# Shaping a minibinder against an HxlR-type helix-turn-helix protein

The target, an HTH hxlR-type domain-containing protein from Pseudomonadota: MEPLLKFLAQEWMSHIIWALGQNNALRFAEIRRALPGSISARVLSARLKSLEGKGFVIRCDLSENVRHVEYSLTAEGQALDAELRRSEAFSHARYGQVLARSAGE

The starting binder, 75 residues long: NKKKKKKKKAIKKLKKKLKKIIKEFKKASGGNVSKLELLIIFQGLMREGVFDYFRKRGVTHSEIHKLIIKAIEKV

The site is mostly helical. Binder helix 1 lies along the target's C-terminal stretch, around Tyr95 to Ser102. Helix 2 reaches from the target's Leu5 to its His15, Trp18 and Glu88, while helix 4 meets the target loop containing Glu11.

All structures here are computed, and every verdict on binding comes from a prediction rather than a measurement. Each round mutates the current lead and is compared with it. Mutated residues always belong to the binder, and the partners they touch belong to the target.

## Helix 1 and the target's C-terminal stretch

Round 1 makes Phe25Met, replacing a ring that rests against Tyr95, Val98 and Leu99. The modelled interface improves, and this design becomes the current lead. Met25 itself touches only Tyr95, but the binder's Glu24 now reaches Val98 and its Ile41 reaches Leu99. A flexible hydrophobic chain may let its neighbours settle against the target more easily than a rigid ring does.

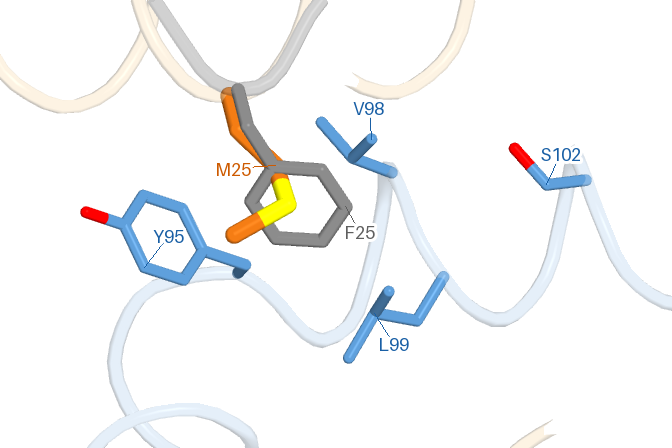
Phe25Met beside target Tyr95, Val98, Leu99 and Ser102, with the old side chain in gray, the new one in orange and target residues in blue. Dashes in these pictures mark polar contacts in a single prediction; only those that persist from model to model count as bonds in the text.

In round 2, Ile21Met alters a residue lying against Ser102. Predicted binding is about the same, so the lead stays. Methionine keeps that contact, and gains elsewhere come with losses, suggesting that either hydrophobic side chain serves here.

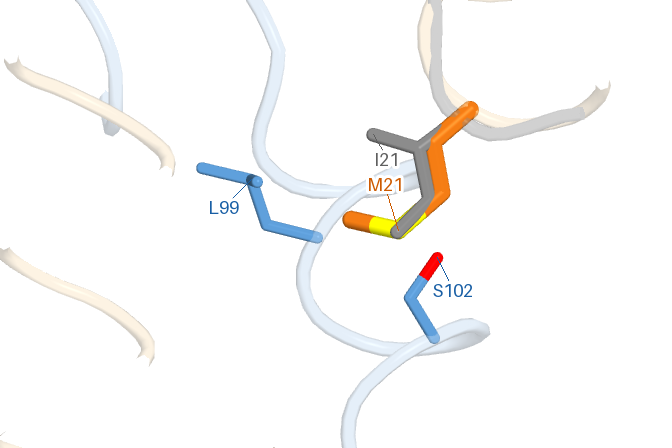
Ile21Met with target Leu99 and Ser102.

Round 3 tries Lys20Arg, where the lysine forms a salt bridge with Glu105. The design ranks about level with the lead and is not kept. Arginine makes the same bridge, as one might expect when the positive charge is preserved.

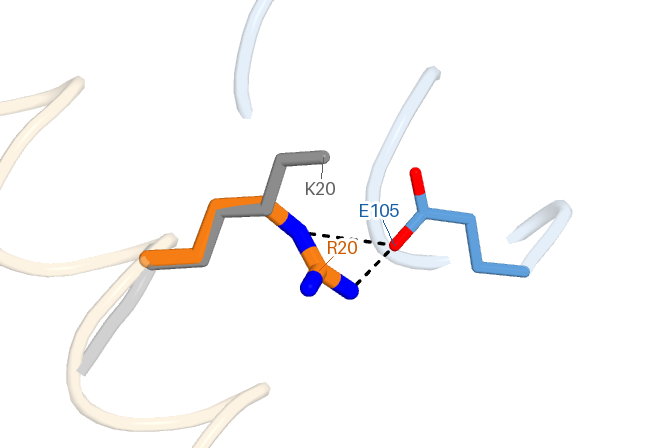
Lys20Arg with target Glu105.

## Around the target's His15 and Glu11

Arg47Asp is the mutation in round 4. The arginine, on helix 2, hydrogen-bonds to His15, lies against Trp18 and Pro36, and forms a salt bridge with Glu88. The modelled interaction gets weaker, and the lead stands. Aspartate retains His15 and Pro36 but loses Trp18 and the bridge. The position probably needs both length and positive charge to span the aromatic ring and the acid.

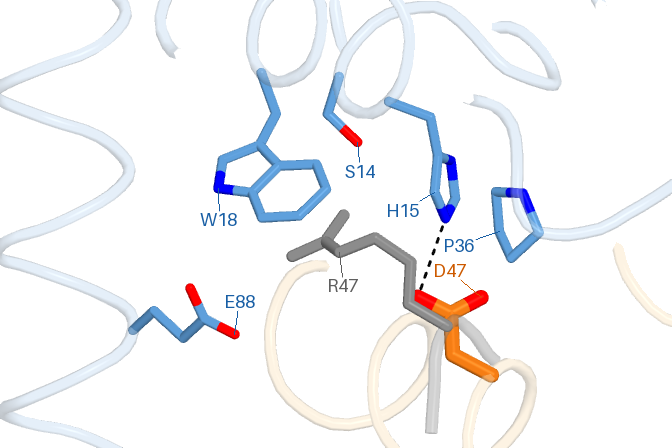
Arg47Asp among target Ser14, His15, Trp18, Pro36 and Glu88.

Round 5 combines Ile21Met, next to Ser102, with Met46Lys, at a helix 2 residue touching His15 and Pro36. The pair is predicted to diminish binding greatly and is dropped. Met21 still meets Ser102, but Lys46 keeps only His15, and the bridge from binder Glu24 to target Arg101 disappears. Since Ile21Met alone was neutral, lysine is the likely cause, perhaps because a charge sits poorly against this partly nonpolar surface.

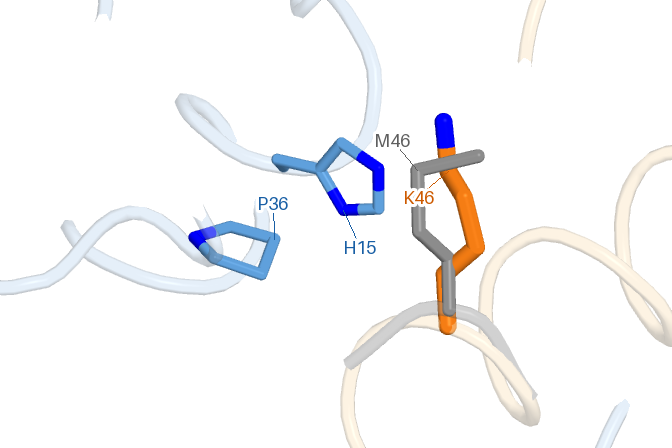
Met46Lys with target His15 and Pro36.

Round 6 turns to helix 4 with Ser62Glu. The serine hydrogen-bonds to Glu11 through both its backbone and its side chain. This design ranks worse and is set aside. The backbone bond survives, but the hydroxyl's bond gives way to a carboxylate close to Glu11, where repulsion plausibly explains the loss.

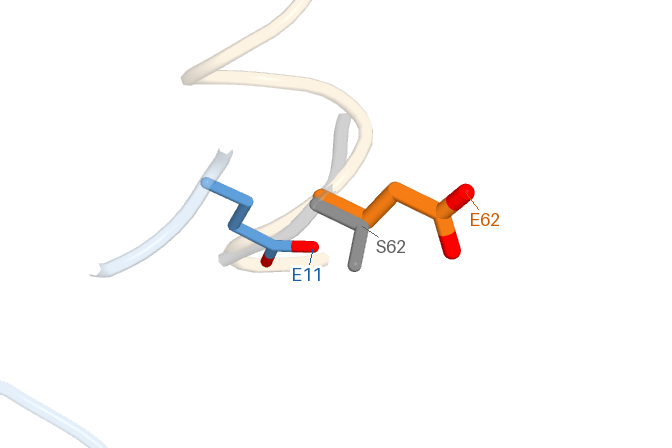
Ser62Glu with target Glu11.

## Contacts across the helical face

Round 7 pairs Glu24Val with Arg47His. Glu24, on helix 1, touches Val98 and bridges to Arg101, while Arg47 links His15, Trp18 and Pro36 with Glu88. The modelled interface deteriorates sharply, and the lead is unchanged. The prediction cannot place this binder reliably, so there are no new contacts to interpret. Removing two salt bridges at once may be responsible, though the share of each mutation is unknown.

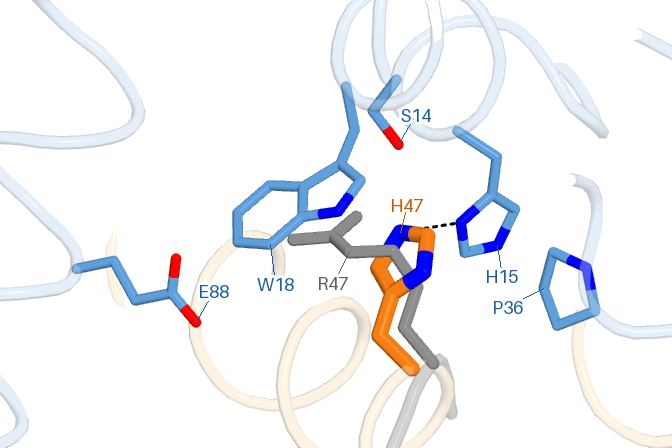
Arg47His with target Ser14, His15, Trp18, Pro36 and Glu88.

Round 8 introduces Ser29Met, Glu37Asp and His65Trp. On helix 1, Ser29 touches Tyr95 and makes a backbone hydrogen bond to Arg94. On helix 2, Glu37 hydrogen-bonds to Ser91 and Tyr95, and on helix 4, His65 bonds to the backbone of Ala9 and Glu11.

The result ranks far worse and is discarded. The binder shifts: Met29 meets Phe90, Asp37 bonds to Ser87, and Trp65 keeps the Ala9 bond while lying against Glu11 and His15. Binder Glu24 loses both Val98 and Arg101. Two bulkier side chains and a shorter acid may together pull the helices out of position.

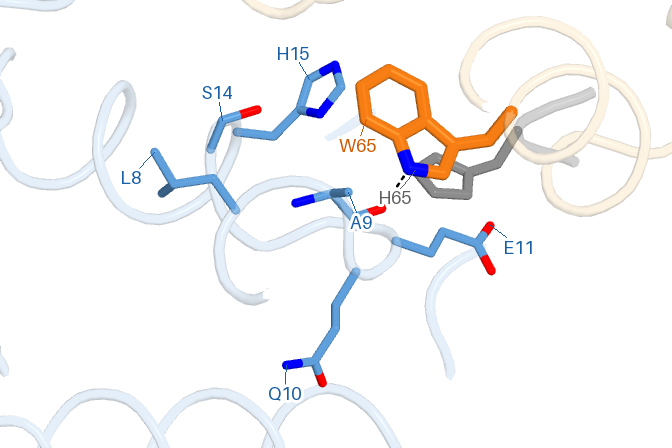
His65Trp beside target Leu8, Ala9, Gln10, Glu11, Ser14 and His15.

In round 9, Ala28Ile and Gly44Ser enlarge two small residues. Ala28, on helix 1, touches Tyr95, and Gly44, on helix 2, only grazes Glu88. Together they are predicted to boost binding, and both enter the current lead. Ile28 keeps the Tyr95 contact with a larger hydrophobic surface, while Ser44 sits against Glu88 and hydrogen-bonds to it. Binder Ile41 also gains His92. Either mutation could account for the improvement, since neither is tested alone.

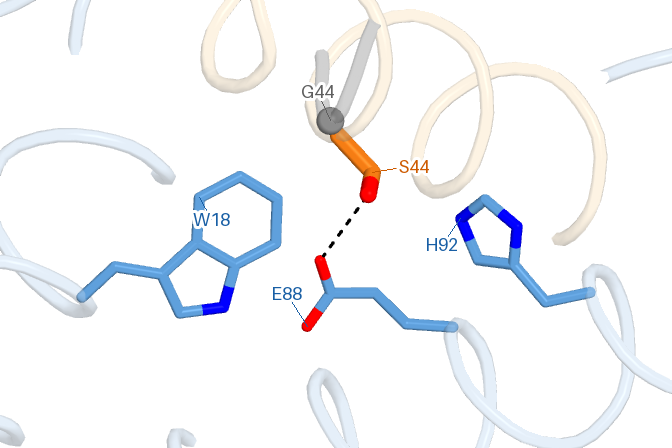
Gly44Ser with target Trp18, Glu88 and His92.

Round 10 tests Leu39Glu, at a helix 2 leucine nestled against Leu5, Leu8 and Ala9. The modelled interaction weakens, so leucine stays. Glutamate still reaches both target leucines but loses Ala9, and binder Lys35 comes away from Leu5. This nonpolar patch probably offers little to compensate a carboxylate for giving up water.

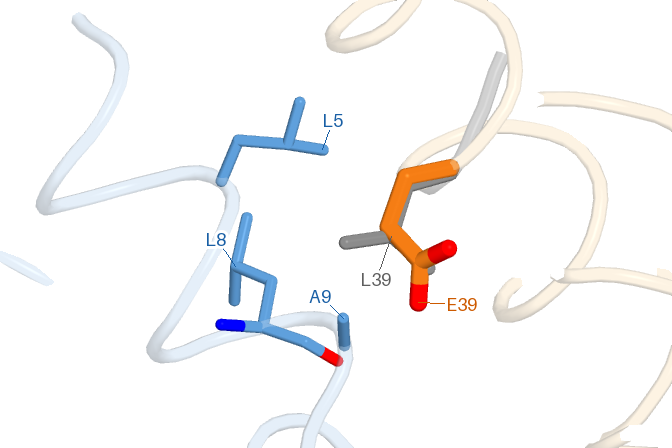
Leu39Glu against target Leu5, Leu8 and Ala9.

Round 11 makes Glu24Val and Met25Tyr, changing the partner of Val98 and Arg101 and its neighbour on Tyr95. Predicted binding falls steeply, and neither is kept. Val24 cannot form the salt bridge and scarcely reaches Val98. Tyr25 touches Tyr95, but the binder's Ser29 loses that contact and its Ile21 loses Ser102. The missing bridge and the return of a ring at position 25 may both contribute.

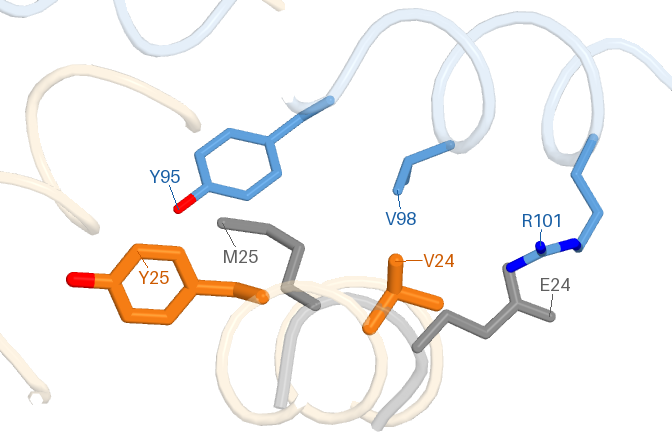
Glu24Val and Met25Tyr with target Tyr95, Val98 and Arg101.

## The middle of helix 2 and its neighbours

Round 12 brings Ile41Thr, Ser44Asn and Glu48Leu. Ile41 contacts Ser91, His92 and Leu99, Ser44 bonds to Glu88, and Glu48 bonds to His92 while sitting near the like-charged Glu88. The modelled interface deteriorates badly, leaving the lead in place. Thr41 trades its packing for a hydrogen bond to Ser91, Asn44 merely brushes Leu99, and Leu48 finds no consistent partner. Any relief from charge repulsion seems outweighed by the lost contacts.

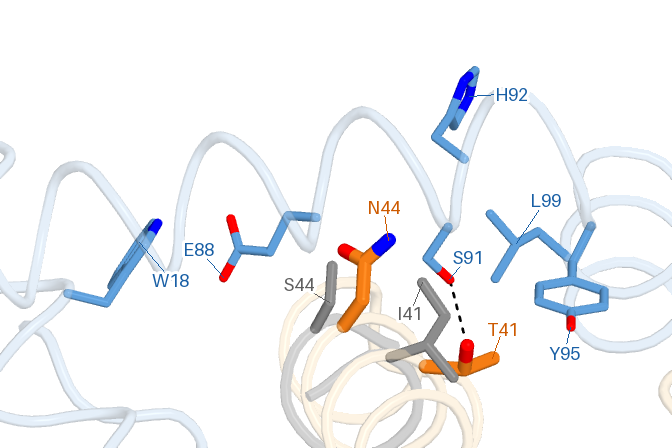
Ile41Thr and Ser44Asn among target Trp18, Glu88, Ser91, His92, Tyr95 and Leu99.

Round 13 consists of Ile41Gln, Gln43Tyr and Val50Tyr. Ile41 again starts against Ser91, His92 and Leu99. Gln43 touches Ser14 and Trp18 and bonds to His15, and Val50, on helix 3, rests on Ser102 and Ala103.

This combination ranks much worse and is dropped. Gln41 loses His92, and Tyr43 leaves Trp18 and bonds to the Leu8 backbone instead of His15. Tyr50 keeps valine's partners. Binder Leu39 loses Leu5, so crowding by a ring or added polarity at 41 may be unsettling helix 2.

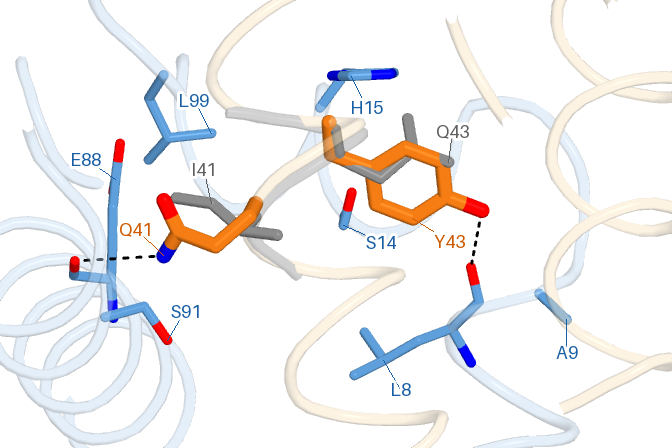
Gln43Tyr and Ile41Gln with target Leu8, Ala9, Ser14, His15, Glu88, Ser91 and Leu99.

Round 14 applies Ile21Met, Met46Leu and Arg55Lys. Ile21 touches Ser102, Met46 now only skims His15 and Pro36, and Arg55, on helix 3, has no lasting target contact. The modelled interaction gets stronger, and all three pass into the current lead.

Met21 adds Val98, while Leu46 stays in light contact. Lys55 hydrogen-bonds to the backbone of target Pro36, as does binder His61, which gives up its bond to Glu11. This new attachment may explain the gain. Ile21Met was neutral on an earlier lead, but no mutation is isolated on this one.

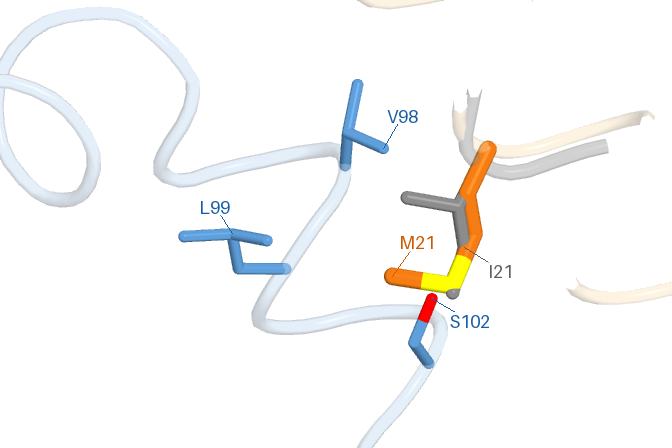
Ile21Met with target Val98, Leu99 and Ser102.

In round 15, Leu45Val shortens a helix 2 side chain that touches Leu99. The mutation is predicted to diminish binding and is not retained. Valine still touches Leu99 and no contacts are lost, so they do not explain the result. Its smaller size or lower preference for helices could matter.

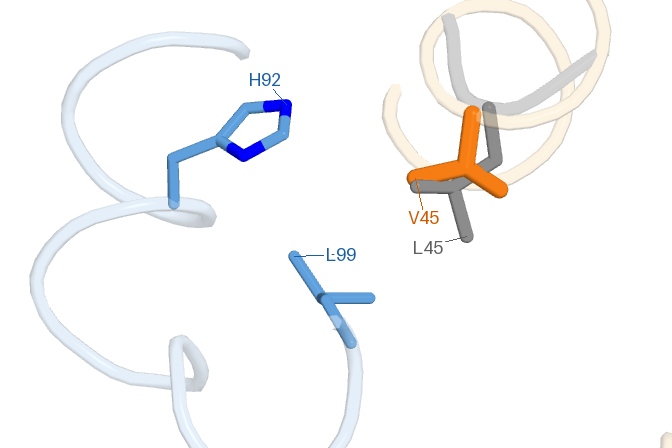
Leu45Val with target His92 and Leu99.

## The edges and centre of the site

Round 16 makes Ser29Trp and Glu73Tyr. Ser29 lies against Tyr95, and Glu73, on helix 4, makes only glancing contact with Met1. The design ranks far below the lead, which stands. Trp29 touches Tyr95 and Tyr73 reaches Leu5, but binder Met21 loses Val98 and Ser102, and the Glu24 bridge to target Arg101 breaks. As in round 8, bulk at 29 may displace helix 1, though neither round isolates it.

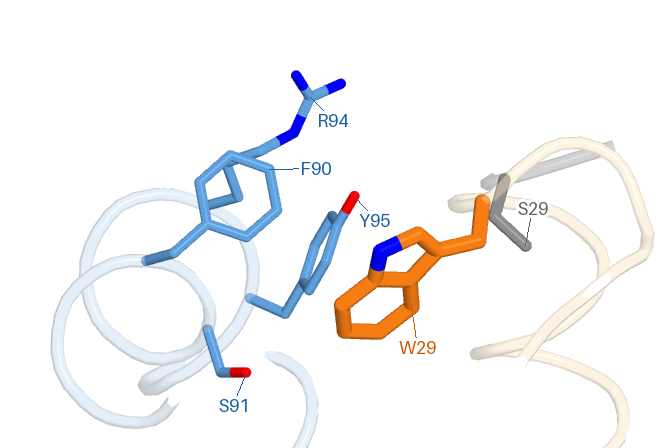
Ser29Trp with target Phe90, Ser91, Arg94 and Tyr95.

Round 17 combines Lys17Asn and Ile41Asn. Lys17, on helix 1, touches Ser102, bonds to its backbone and bridges to Glu105, while Ile41 contacts Ser91, His92 and Leu99. The modelled interface deteriorates greatly, and both are rejected. Asn17 keeps only the backbone bond, Asn41 keeps only Ser91, and binder Glu24 again loses Arg101. Lost charge pairing and lost hydrophobic packing are both plausible causes.

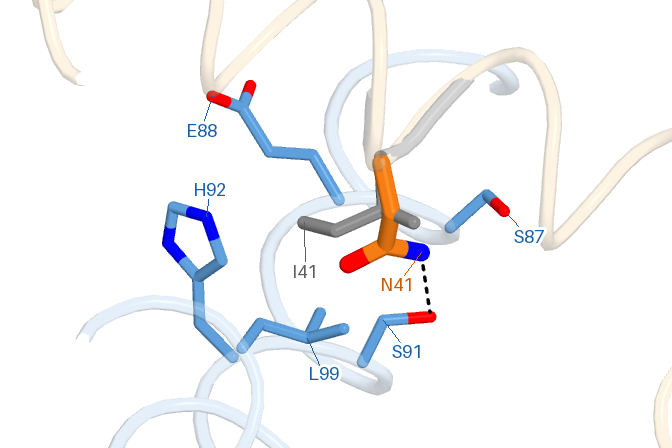
Ile41Asn with target Ser87, Glu88, Ser91, His92 and Leu99.

## What the target favors

The best design is the lead from round 14, carrying Ile21Met, Phe25Met, Ala28Ile, Gly44Ser, Met46Leu and Arg55Lys. It ranks far better than the start, and its interface is predicted with confidence.

Its sequence: NKKKKKKKKAIKKLKKKLKKMIKEMKKISGGNVSKLELLIIFQSLLREGVFDYFKKRGVTHSEIHKLIIKAIEKV

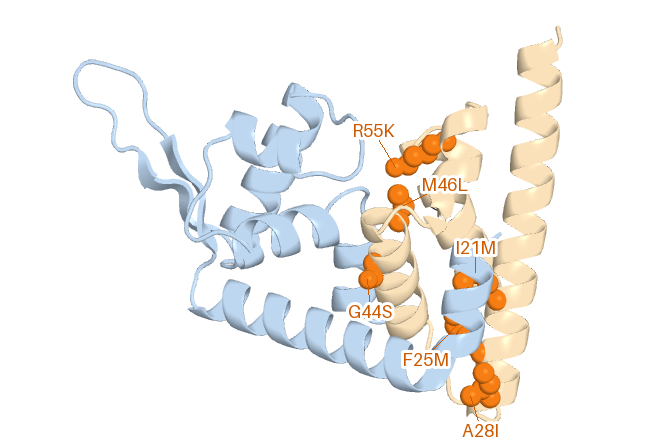
The final complex, with the target in pale blue, the binder in pale orange and the side chains that differ from the start as orange spheres.

The predictions favor aliphatic side chains on the target's nonpolar patches. Binder Leu39 covers Leu5, Leu8 and Ala9, while binder Met21, Met25, Ile28, Ile41 and Leu45 line the target surface from Ser91 to Ser102. Methionine is preferred to phenylalanine at 25, and leucine to valine at 45. Every design with a polar residue at 41 ranks far worse, although each carries other mutations.

Around this packing, the predictions favor matched polar partners. Binder Arg47 spans the target's Trp18 and Glu88, and small hydroxyl side chains at 44 and 62 bond to the target's Glu88 and Glu11. The best design also pairs binder Glu24 with Arg101, Lys17 with Glu105, and Lys55 with the Pro36 backbone, though these links are not tested singly.

The predictions argue against acids at binder positions 39, 47 and 62, and probably against lysine at 46. More tentatively, they disfavor bulk at 29 and changes that separate binder Glu24 from target Arg101, a loss that recurs among the designs with much weaker predicted binding.